# Nanobody variants against a gammaproteobacterial toxin

The target was a toxin from Gammaproteobacteria, possibly one domain of it. The binder was a nanobody of 115 residues. Numbering runs sequentially along each chain shown.

Target: MLEIKIRPLARKDLVEIWRYTAKTWGQPQADLYVTNISTQVSKLADNPTMGRSVDEIFTNCRLYPCGRHILLYQVAHQSLEIVRVLHQSMDVASQPLA

Starting binder: QVQLQESGGGLVQPGGSLRLSCAASGSTSSIKPSGWYRQPPGKQREWVATILNWGITVYADSVKGRFAISRDNAKNTVYLQMNDLKPEDTAVYYCNAFSQRGQSWGQGTQVTVSS

A model of the two together, with the target as the first chain:
């Protein structure tokens, strides 16, 4: 299992997801949704090739769908780095990376 | 099921600090993000802060920059460091834990900020 690292922009993404979900559906649902994202990240750390390669867009990046969001991540020698957590409707190529 | 015990409340002057603790006991195999809420006198309970996985924290605007939530997984304890306290921070403070059937609450700890 690779070490999990969450980049600053991905941390901000998770905060915004929690706030939106809490405002729309309540804090218990926000806690559950973000916990499910955390579970999927752990699965990726166990099997980092599960996501689709998008090396043609961002060098060494992969995408994995998670609920209504997409995990953008990179695999390093000893770590899995979550670069962004983007809503499924977003244009991935236009997003800034941390 | 998770059982929660808050501590650390008290009477403090404006500008002072307090550190609240919330010890969780019971099953730890499904520990959920933990939060702090407060109920000011005569008002409804309101959200204060939440801590998520990987140390990611979220704060209500009214406390951002003054309060800090943290967690010690070895002790199954969450903390709320409250700095620069104001009279409007006076409330009973509750911690919570997420469970399958919803939120579990502690009994609360009184924080009073008065000159």
């Amino acid at each position: 299992m690779l070490e999990i690292k969450i980049r600053p922009l991905a941390r901000k993404d998770l905060v915004e997801i929690w706030r939106y979900t809490a405002k729309t559906w309540g804090q218990p649902q926000a806690d559950l949704y973000v916990t499910n994202i955390s579970t999927q990240v752990s699965k990726l750390a166990d099997n980092p090739t599960m996501g689709r390669s998008v090396d043609e867009i961002f060098t060494n990046c992969r995408l994995y769908p998670c609920g209504r969001h997409i995990l953008l991540y990179q695999v390093a020698h000893q770590s899995l780095e979550i670069v962004r957590v983007l809503h499924q409707s977003m244009d991935v190529a236009s997003q800034p990376l941390a | 099921q998770v059982q929660l015990q808050e501590s650390g409340g008290g009477l403090v002057q404006p500008g002072g600090s307090l550190r609240l603790s919330c010890a969780a006991s019971g099953s730890t195999s499904s520990i959920k993000p933990s939060g702090w809420y407060r109920q000011p006198p005569g008002k409804q309970r309101e959200w204060v802060a939440t801590i998520l996985n990987w140390g990611i924290t979220v704060y209500a605007d009214s406390v951002k920059g003054r309060f800090a939530i943290s967690r010690d997984n070895a002790k199954n304890t969450v903390y709320l460091q409250m700095n620069d306290l104001k009279p409007e921070d006076t409330a009973v403070y509750y911690c919570n834990a997420f469970s399958q059937r919803g939120q579990s609450w502690g009994q609360g700890t009184q924080v009073t900020v008065s000159s």

All structures and outcomes here were computed; nothing was measured in the laboratory. "The reference" means the best predicted design so far, beginning with the starting binder. A mutation was carried forward only when its variant became the new reference.

## The site

The toxin's site was mostly helical, with Ile4 and Ile6 contributed by strands. It mixed greasy residues (Leu14, Val15, Trp18, Leu32, Val34, Val41) with charged ones (Arg11, Arg19, Asp31). In the starting model, the binder's CDR2 covered most of it. Trp54 reached Ile4, Ile6, Leu14, Ser38 and Val41, while its backbone hydrogen-bonded to Arg11. Phe98, in CDR3, sat on Pro28, Asp31 and Leu32.

## CDR3 alongside CDR2

The first variant carried leucine in place of Thr57, in CDR2, and tryptophan in place of Phe98. Thr57 only grazed the toxin's Val15; Phe98 covered Pro28, Asp31 and Leu32. The complex with this double variant was predicted to bind less tightly than the reference. Leu57 still just brushed Val15, and Trp98 kept only Leu32. The bulkier ring perhaps fitted poorly where phenylalanine had sat, though the two mutations were not separated.

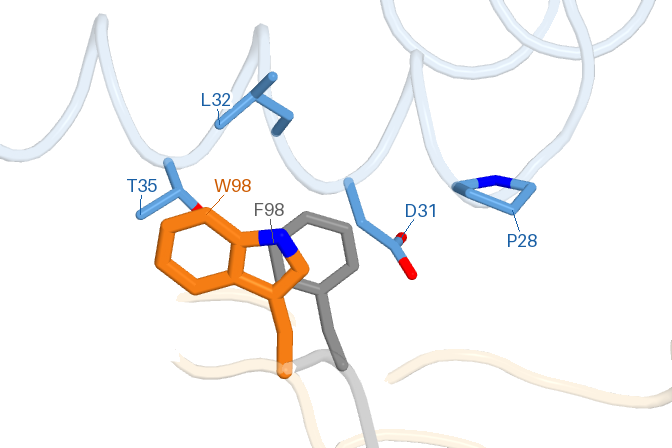
Tryptophan in place of Phe98, with the old side chain in gray, the new one in orange and the toxin's Pro28, Asp31, Leu32 and Thr35 in blue. Each close-up shows one of several predicted models, with close polar atoms joined by dashes; the text follows the consensus of the predictions, so the two can differ.

The next variant put tyrosine in place of Ile56, in CDR2, and isoleucine in place of Phe98. Ile56 lay against the toxin's Arg11 and Leu14, and Phe98 held its three partners as before. The bond with the target was predicted to be far weaker than in the reference. The model gave no trustworthy placement for either new residue, so the contacts cannot explain the drop or divide the blame.

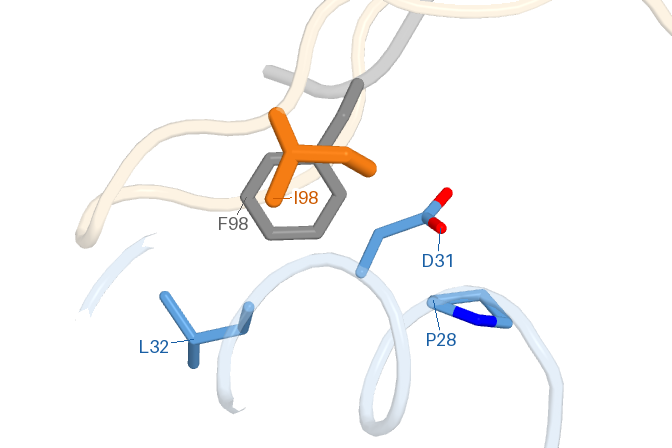
Isoleucine in place of Phe98, near the toxin's Pro28, Asp31 and Leu32.

## CDR1

Consider valine in place of Pro33, a single mutation in CDR1. The proline had no steady contact with the toxin. The change was predicted to improve binding, and Val33 was carried forward. The valine settled against the toxin's Asp31, while the binder's Lys32 gained contact with Thr35 and its Tyr37 with Gln27. Replacing a rigid proline may have let this loop sit closer, though that is an inference.

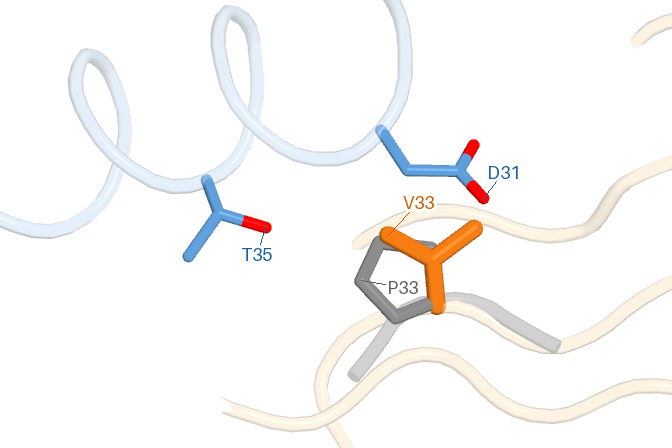
Valine in place of Pro33, near the toxin's Asp31 and Thr35.

## CDR2 and its CDR3 neighbor

Two neighboring CDR2 residues changed next: leucine in place of Ile56 and isoleucine in place of Thr57. Ile56 touched Arg11 and Leu14, and Thr57 grazed Val15. The complex with this variant was predicted to bind far less tightly than the reference. Leu56 kept both of the old contacts, Ile57 had no steady one, and the binder's Gln103 came away from Pro28. These small shifts do not account for so large a fall.

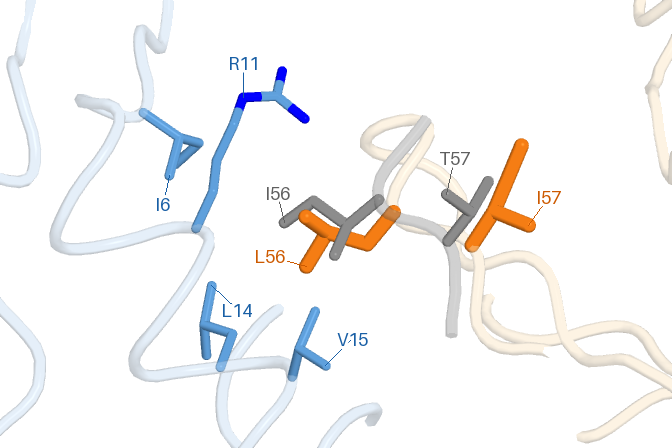
Leucine in place of Ile56 and isoleucine in place of Thr57, near the toxin's Ile6, Arg11, Leu14 and Val15.

Threonine in place of Val58 was tried alone. The valine, in CDR2, rested on the toxin's Val15, Trp18 and Arg19. In this variant the bond with the target was predicted to be about as strong as in the reference, which stayed unchanged. Thr58 still covered Val15 and Trp18 and hydrogen-bonded to Arg19, which the binder's Trp47 now also touched. Threonine is close to valine in size, so the new polar contact may simply have offset the lost greasy one.

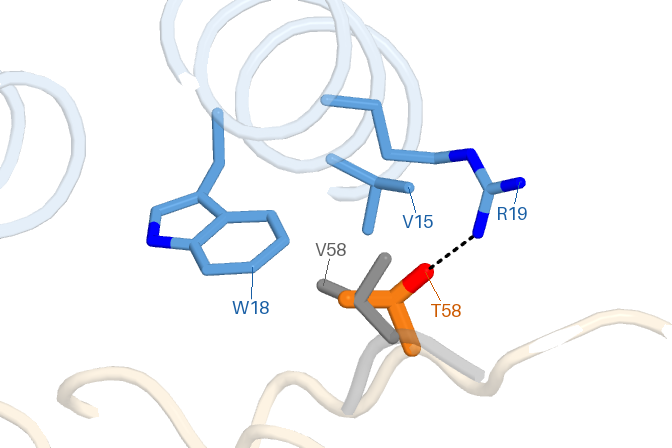
Threonine in place of Val58, near the toxin's Val15, Trp18 and Arg19.

Consider phenylalanine in place of Gly55 together with isoleucine in place of Phe98. Gly55, in CDR2, only skimmed Arg11. Phe98, in the reference with Val33, covered Asp31, Leu32 and Thr35. The pair was predicted to worsen binding greatly. Phe55 did no more than skim Arg11, and Ile98 kept Asp31 alone; contacts from Leu52 to Trp18 and from Gln103 to Pro28 also vanished. Isoleucine's smaller, non-aromatic side chain probably covered less of the toxin, but Phe55 may share the blame.

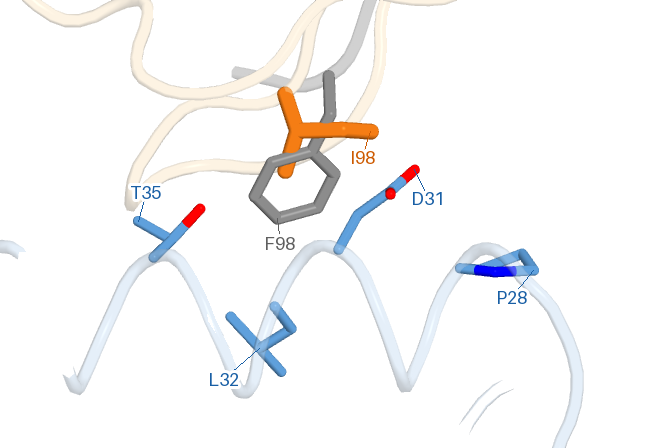
Isoleucine in place of Phe98, near the toxin's Pro28, Asp31, Leu32 and Thr35.

Another double variant had isoleucine in place of Leu52 and glutamate in place of Val58. Leu52 lay on the toxin's Trp18 and Val34, and Val58 on Val15, Trp18 and Arg19. The complex was predicted to bind less tightly than the reference. Ile52 kept its partners, and Glu58 formed a salt bridge with Arg19 but left Val15. Elsewhere, Lys32 and Val33 gained contacts, while Tyr37, Asn53 and the backbone of Tyr59 each lost one. The new charge pair apparently did not repay those losses.

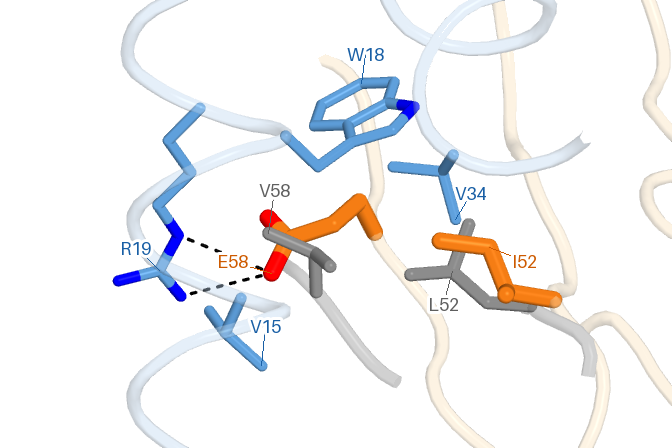
Glutamate in place of Val58 and isoleucine in place of Leu52, near the toxin's Val15, Trp18, Arg19 and Val34.

Next came arginine in place of Asn53 and tryptophan in place of Tyr59. Asn53 touched Ser38, and Tyr59 hydrogen-bonded to Arg19 through its backbone. The bond with the target was predicted to be about as strong as in the reference, so neither mutation was kept. Arg53 hydrogen-bonded to the backbone of Ser38 and to Ser42, Trp59 kept the backbone bond, and the binder's Trp54 lost Leu14. The gains and the loss may have balanced.

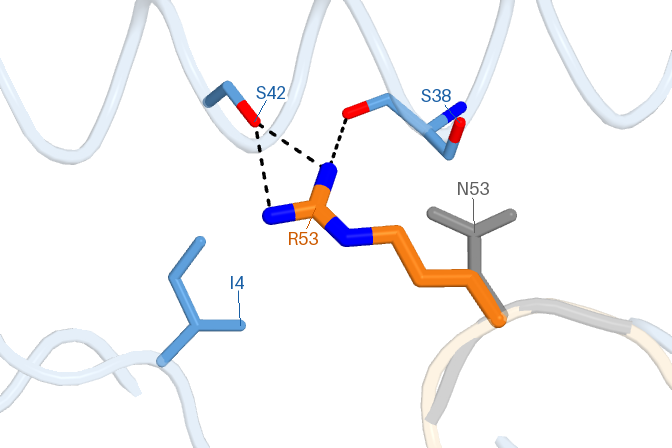
Arginine in place of Asn53, near the toxin's Ile4, Ser38 and Ser42.

Consider phenylalanine in place of Thr50 with glutamate in place of Trp54. Thr50 rested on Trp18; Trp54 spanned Ile4, Ile6, Leu14, Ser38 and Val41. The pair was predicted to worsen binding greatly. The model offered no reliable position for either residue. A charged side chain is a poor substitute for a large aromatic one among greasy residues, which may explain part of the fall, though Phe50 could also have contributed.

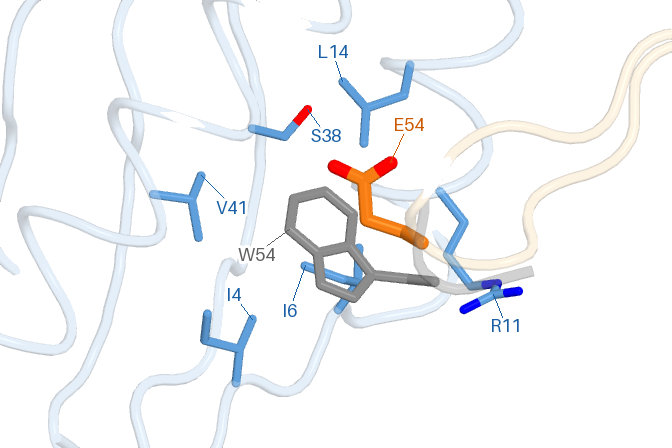
Glutamate in place of Trp54, laid onto the earlier design's pose, near the toxin's Ile4, Ile6, Arg11, Leu14, Ser38 and Val41.

Lysine in place of Phe98 was tested alone, against a phenylalanine touching Asp31, Leu32 and Thr35. The complex was predicted to bind less tightly than the reference. Lys98 made a salt bridge with Asp31 but gave up Leu32 and Thr35, and Thr50, Val58 and Gln103 each lost a contact. One charge pair seemingly did not make up for the lost packing.

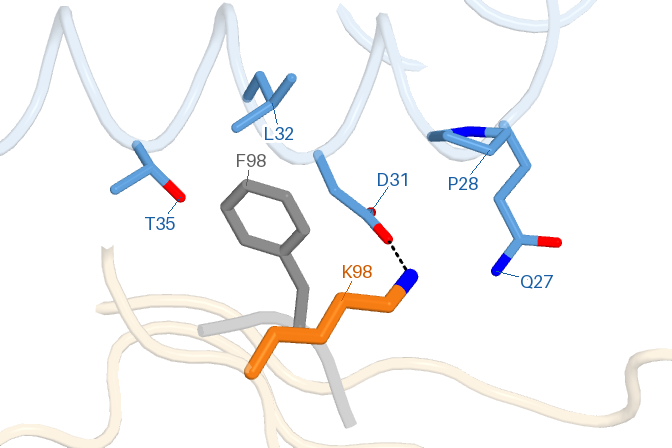
Lysine in place of Phe98, near the toxin's Gln27, Pro28, Asp31, Leu32 and Thr35.

## The Ser38 and Arg11 ends of CDR2

The next variant combined glutamine in place of Asn53 with threonine in place of Gln103, in CDR3. Asn53 touched Ser38; Gln103 lay on Pro28 and hydrogen-bonded to Asp31. The bond with the target was predicted to be stronger than in the reference, and both mutations were carried forward. Gln53 hydrogen-bonded to Ser38, whereas Thr103 had no steady contact, and Trp54 lost Leu14. The longer amide at 53 may have helped, but the pair was never split.

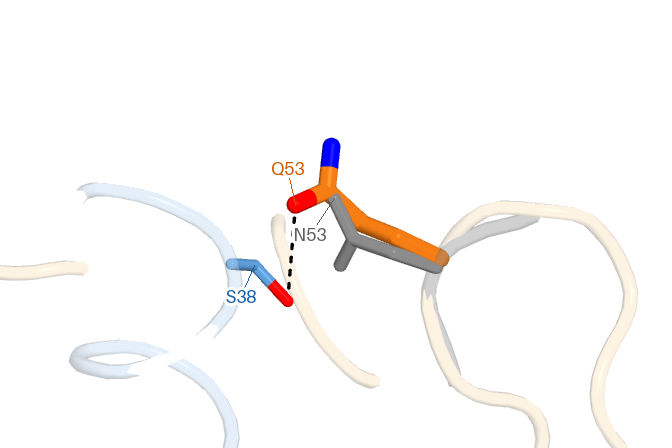
Glutamine in place of Asn53, near the toxin's Ser38.

Consider tyrosine in place of Ile56 with alanine in place of Tyr59. Ile56 held Arg11 and Leu14, and the backbone of Tyr59 held Arg19. This pair was predicted to worsen binding greatly. Tyr56 touched Ile6 and Arg11, and Ala59 kept its backbone bond. Trp54 regained Leu14 but lost Ile4, and the backbone bonds from Trp54 and Gly55 to Arg11 disappeared. Tyrosine's bulk may have pushed this stretch out of place.

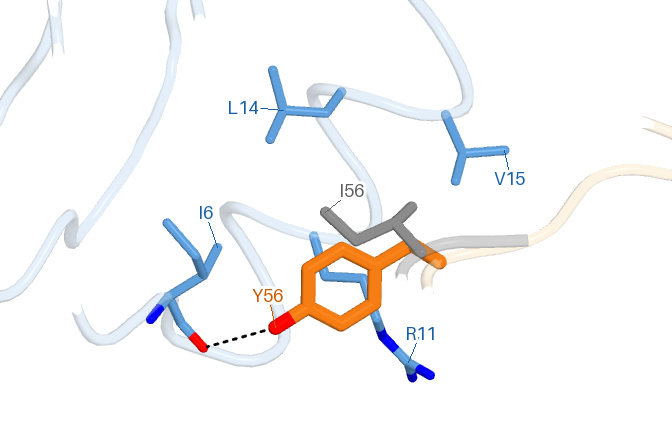
Tyrosine in place of Ile56, near the toxin's Ile6, Arg11, Leu14 and Val15.

Isoleucine in place of Thr50 was then joined by aspartate in place of Gly55. Thr50 rested on Trp18, and the backbone of Gly55 hydrogen-bonded to Arg11. The complex was predicted to bind more tightly than the reference, and both mutations were carried forward. Ile50 still covered Trp18 and Asp55 kept the backbone bond, although Leu52 lost Trp18. A greasier residue against Trp18 and a negative charge near Arg11 both seem suitable, but their shares are unknown.

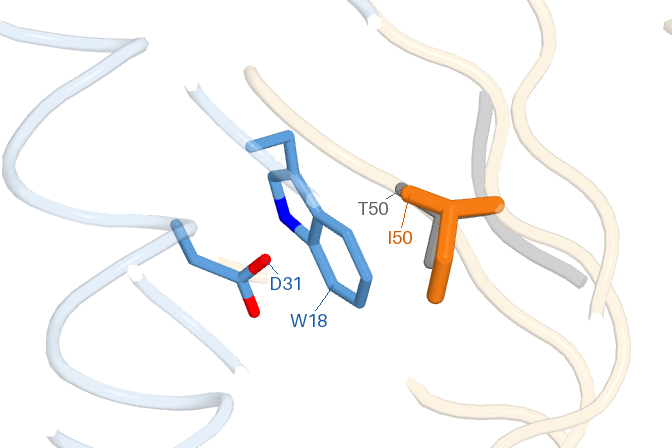
Isoleucine in place of Thr50, near the toxin's Trp18 and Asp31.

## The Trp18 and Asp31 side

The following variant had asparagine in place of Ile50 and methionine in place of Phe98. Ile50 covered Trp18, and Phe98 covered Asp31, Leu32 and Thr35. The bond with the target was predicted to be far weaker than in the reference. Asn50 exchanged Trp18 for a hydrogen bond to Asp31, and Met98 kept only Asp31. Leu52 and Trp54 gained one contact each, evidently too little to compensate for the lost greasy cover.

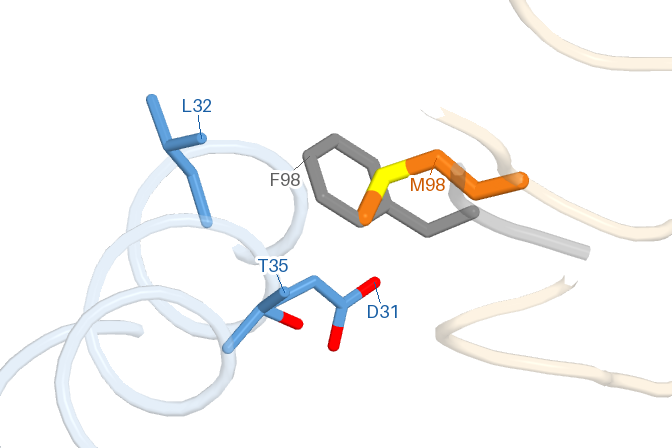
Methionine in place of Phe98, near the toxin's Asp31, Leu32 and Thr35.

Consider phenylalanine in place of Ile50 with threonine in place of Asp55. Ile50 sat on Trp18, and Asp55 held Arg11 through its backbone. The pair was predicted to worsen binding greatly. Neither new residue could be placed with confidence, so the reason stays open; phenylalanine may be too large for position 50.

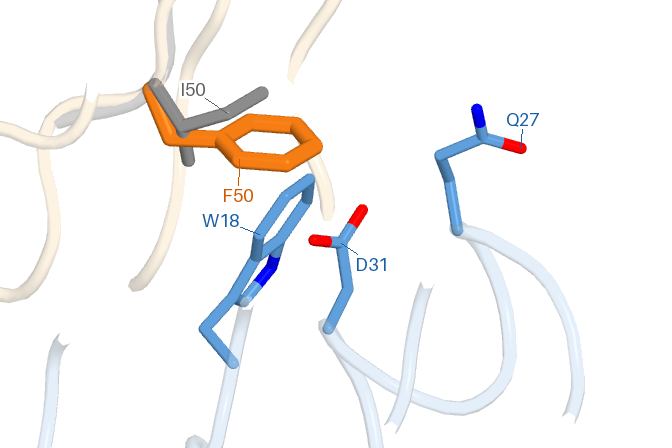
Phenylalanine in place of Ile50, laid onto the earlier design's pose, near the toxin's Trp18, Gln27 and Asp31.

Lysine in place of Phe98 was tried again on the updated reference, where the phenylalanine still held Asp31, Leu32 and Thr35. The complex was predicted to bind less tightly than the reference. Lys98 stayed with Asp31, through packing and a salt bridge, and Leu52 swapped Val34 for Trp18. Again, the charge pair apparently could not replace the ring's wider cover.

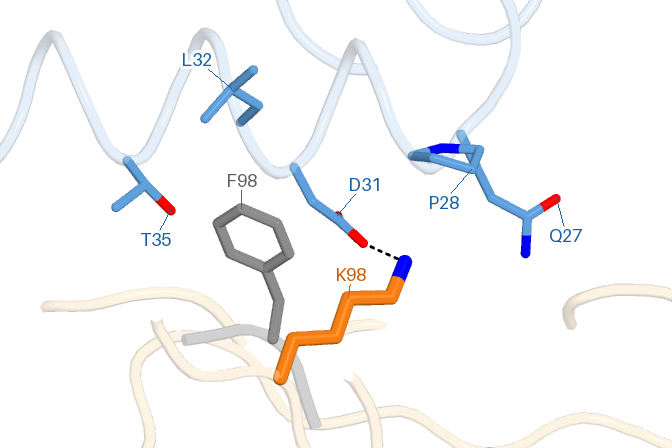
Lysine in place of Phe98 on the updated reference, near the toxin's Gln27, Pro28, Asp31, Leu32 and Thr35.

Asparagine in place of Ile50 returned, now with glutamine in place of Phe98. The old residues covered Trp18 and the Asp31, Leu32 and Thr35 patch, respectively. The bond with the target was predicted to be far weaker than in the reference. Asn50 hydrogen-bonded to Asp31, which Gln98 scarcely met. Trp54 gained Leu14, but Tyr37 lost Gln27 and Val58 lost Val15 and Arg19. Two polar side chains probably left greasy surface uncovered.

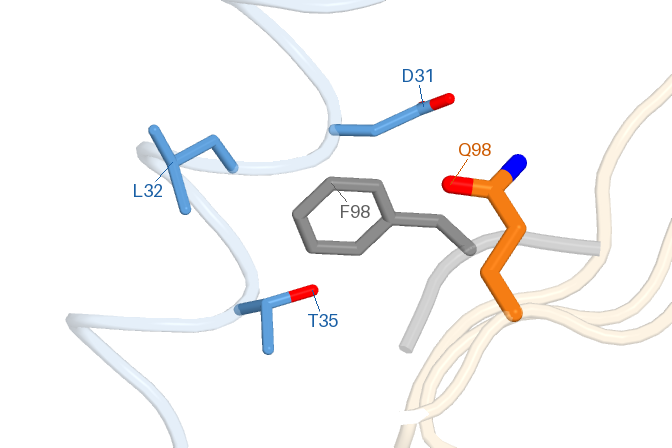
Glutamine in place of Phe98, near the toxin's Asp31, Leu32 and Thr35.

Consider serine in place of Ile50 with tryptophan in place of Phe98, replacing the same two sets of contacts. The pair was predicted to worsen binding greatly. Trp98 held all of phenylalanine's partners and added Pro28, while Ser50 left Trp18 for a hydrogen bond to Asp31. Lys32 and Val33 gained contacts; Tyr37, Trp54 and the backbone of Asp55 lost some. With position 98 well covered, the small, polar serine is a likely contributor, though not a proven one.

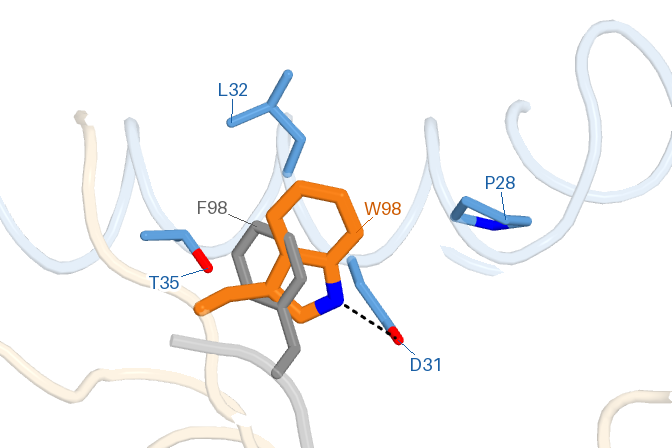
Tryptophan in place of Phe98, near the toxin's Pro28, Asp31, Leu32 and Thr35.

## Leu52 and the helical surface

Tryptophan in place of Leu52 was tested alone. The leucine, in CDR2, rested on Val34. The complex was predicted to bind less tightly than the reference. Trp52 touched Leu14, Trp18 and Val34, more than leucine had, yet Asp55 lost its backbone bond to Arg11 and Ile56 its contact there. The large ring may have gained its contacts at its neighbors' expense.

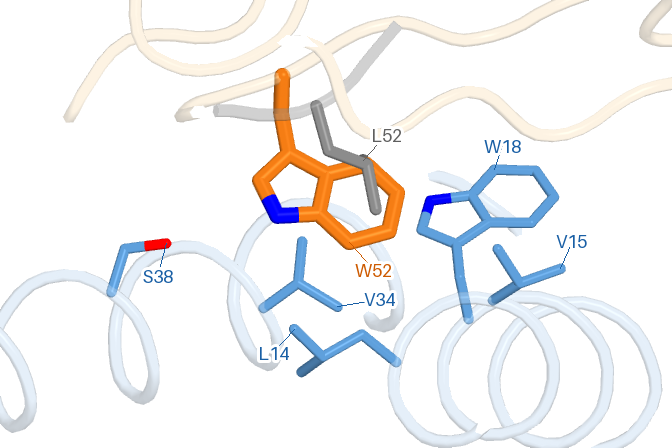
Tryptophan in place of Leu52, near the toxin's Leu14, Val15, Trp18, Val34 and Ser38.

## The best design

The best predicted design was therefore the reference carrying Val33, Ile50, Gln53, Asp55 and Thr103. It was predicted to bind far more tightly than the starting binder.

Final binder: QVQLQESGGGLVQPGGSLRLSCAASGSTSSIKVSGWYRQPPGKQREWVAIILQWDITVYADSVKGRFAISRDNAKNTVYLQMNDLKPEDTAVYYCNAFSQRGTSWGQGTQVTVSS

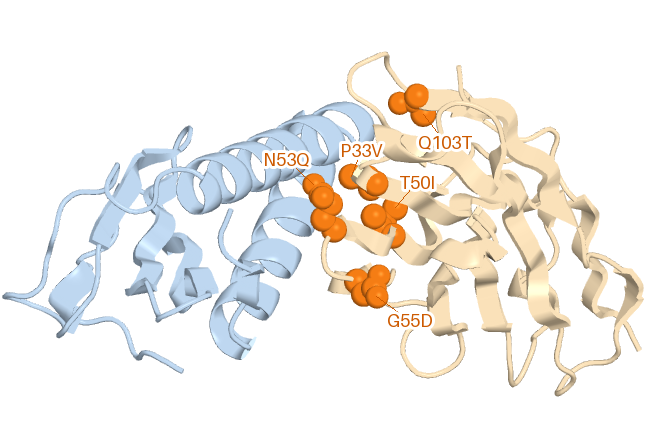
The whole final complex, with the target in pale blue, the binder in pale orange and the side chains that differ from the start as orange spheres.

## What this target wants from a binder

The predictions favored a greasy CDR2 laid across the toxin's helices, framed by a few polar contacts. Trp54 was the broadest anchor, and the one variant that replaced it, with glutamate, fell far behind, albeit alongside a second mutation. Position 50 seemed to want a medium-sized greasy residue against Trp18: isoleucine was in an improved pair, while asparagine, serine and phenylalanine appeared only in much weaker ones.

At position 98, phenylalanine was never bettered. Lysine alone was worse both times, despite its salt bridge with Asp31; the other replacements all came with partners, so their own costs are less certain. Leu52 was preferred to tryptophan, and Ile56 is best left alone, although its replacements were never isolated. Position 58 accepted threonine as readily as valine.

Val33 was the clearest single gain. Gln53 facing Ser38 and Asp55 beside Arg11 were also favored, each with the caveat that it arrived in a pair. The predictions advise against trading greasy cover for a lone hydrogen bond or salt bridge, and against adding bulk to CDR2 merely to gain contacts.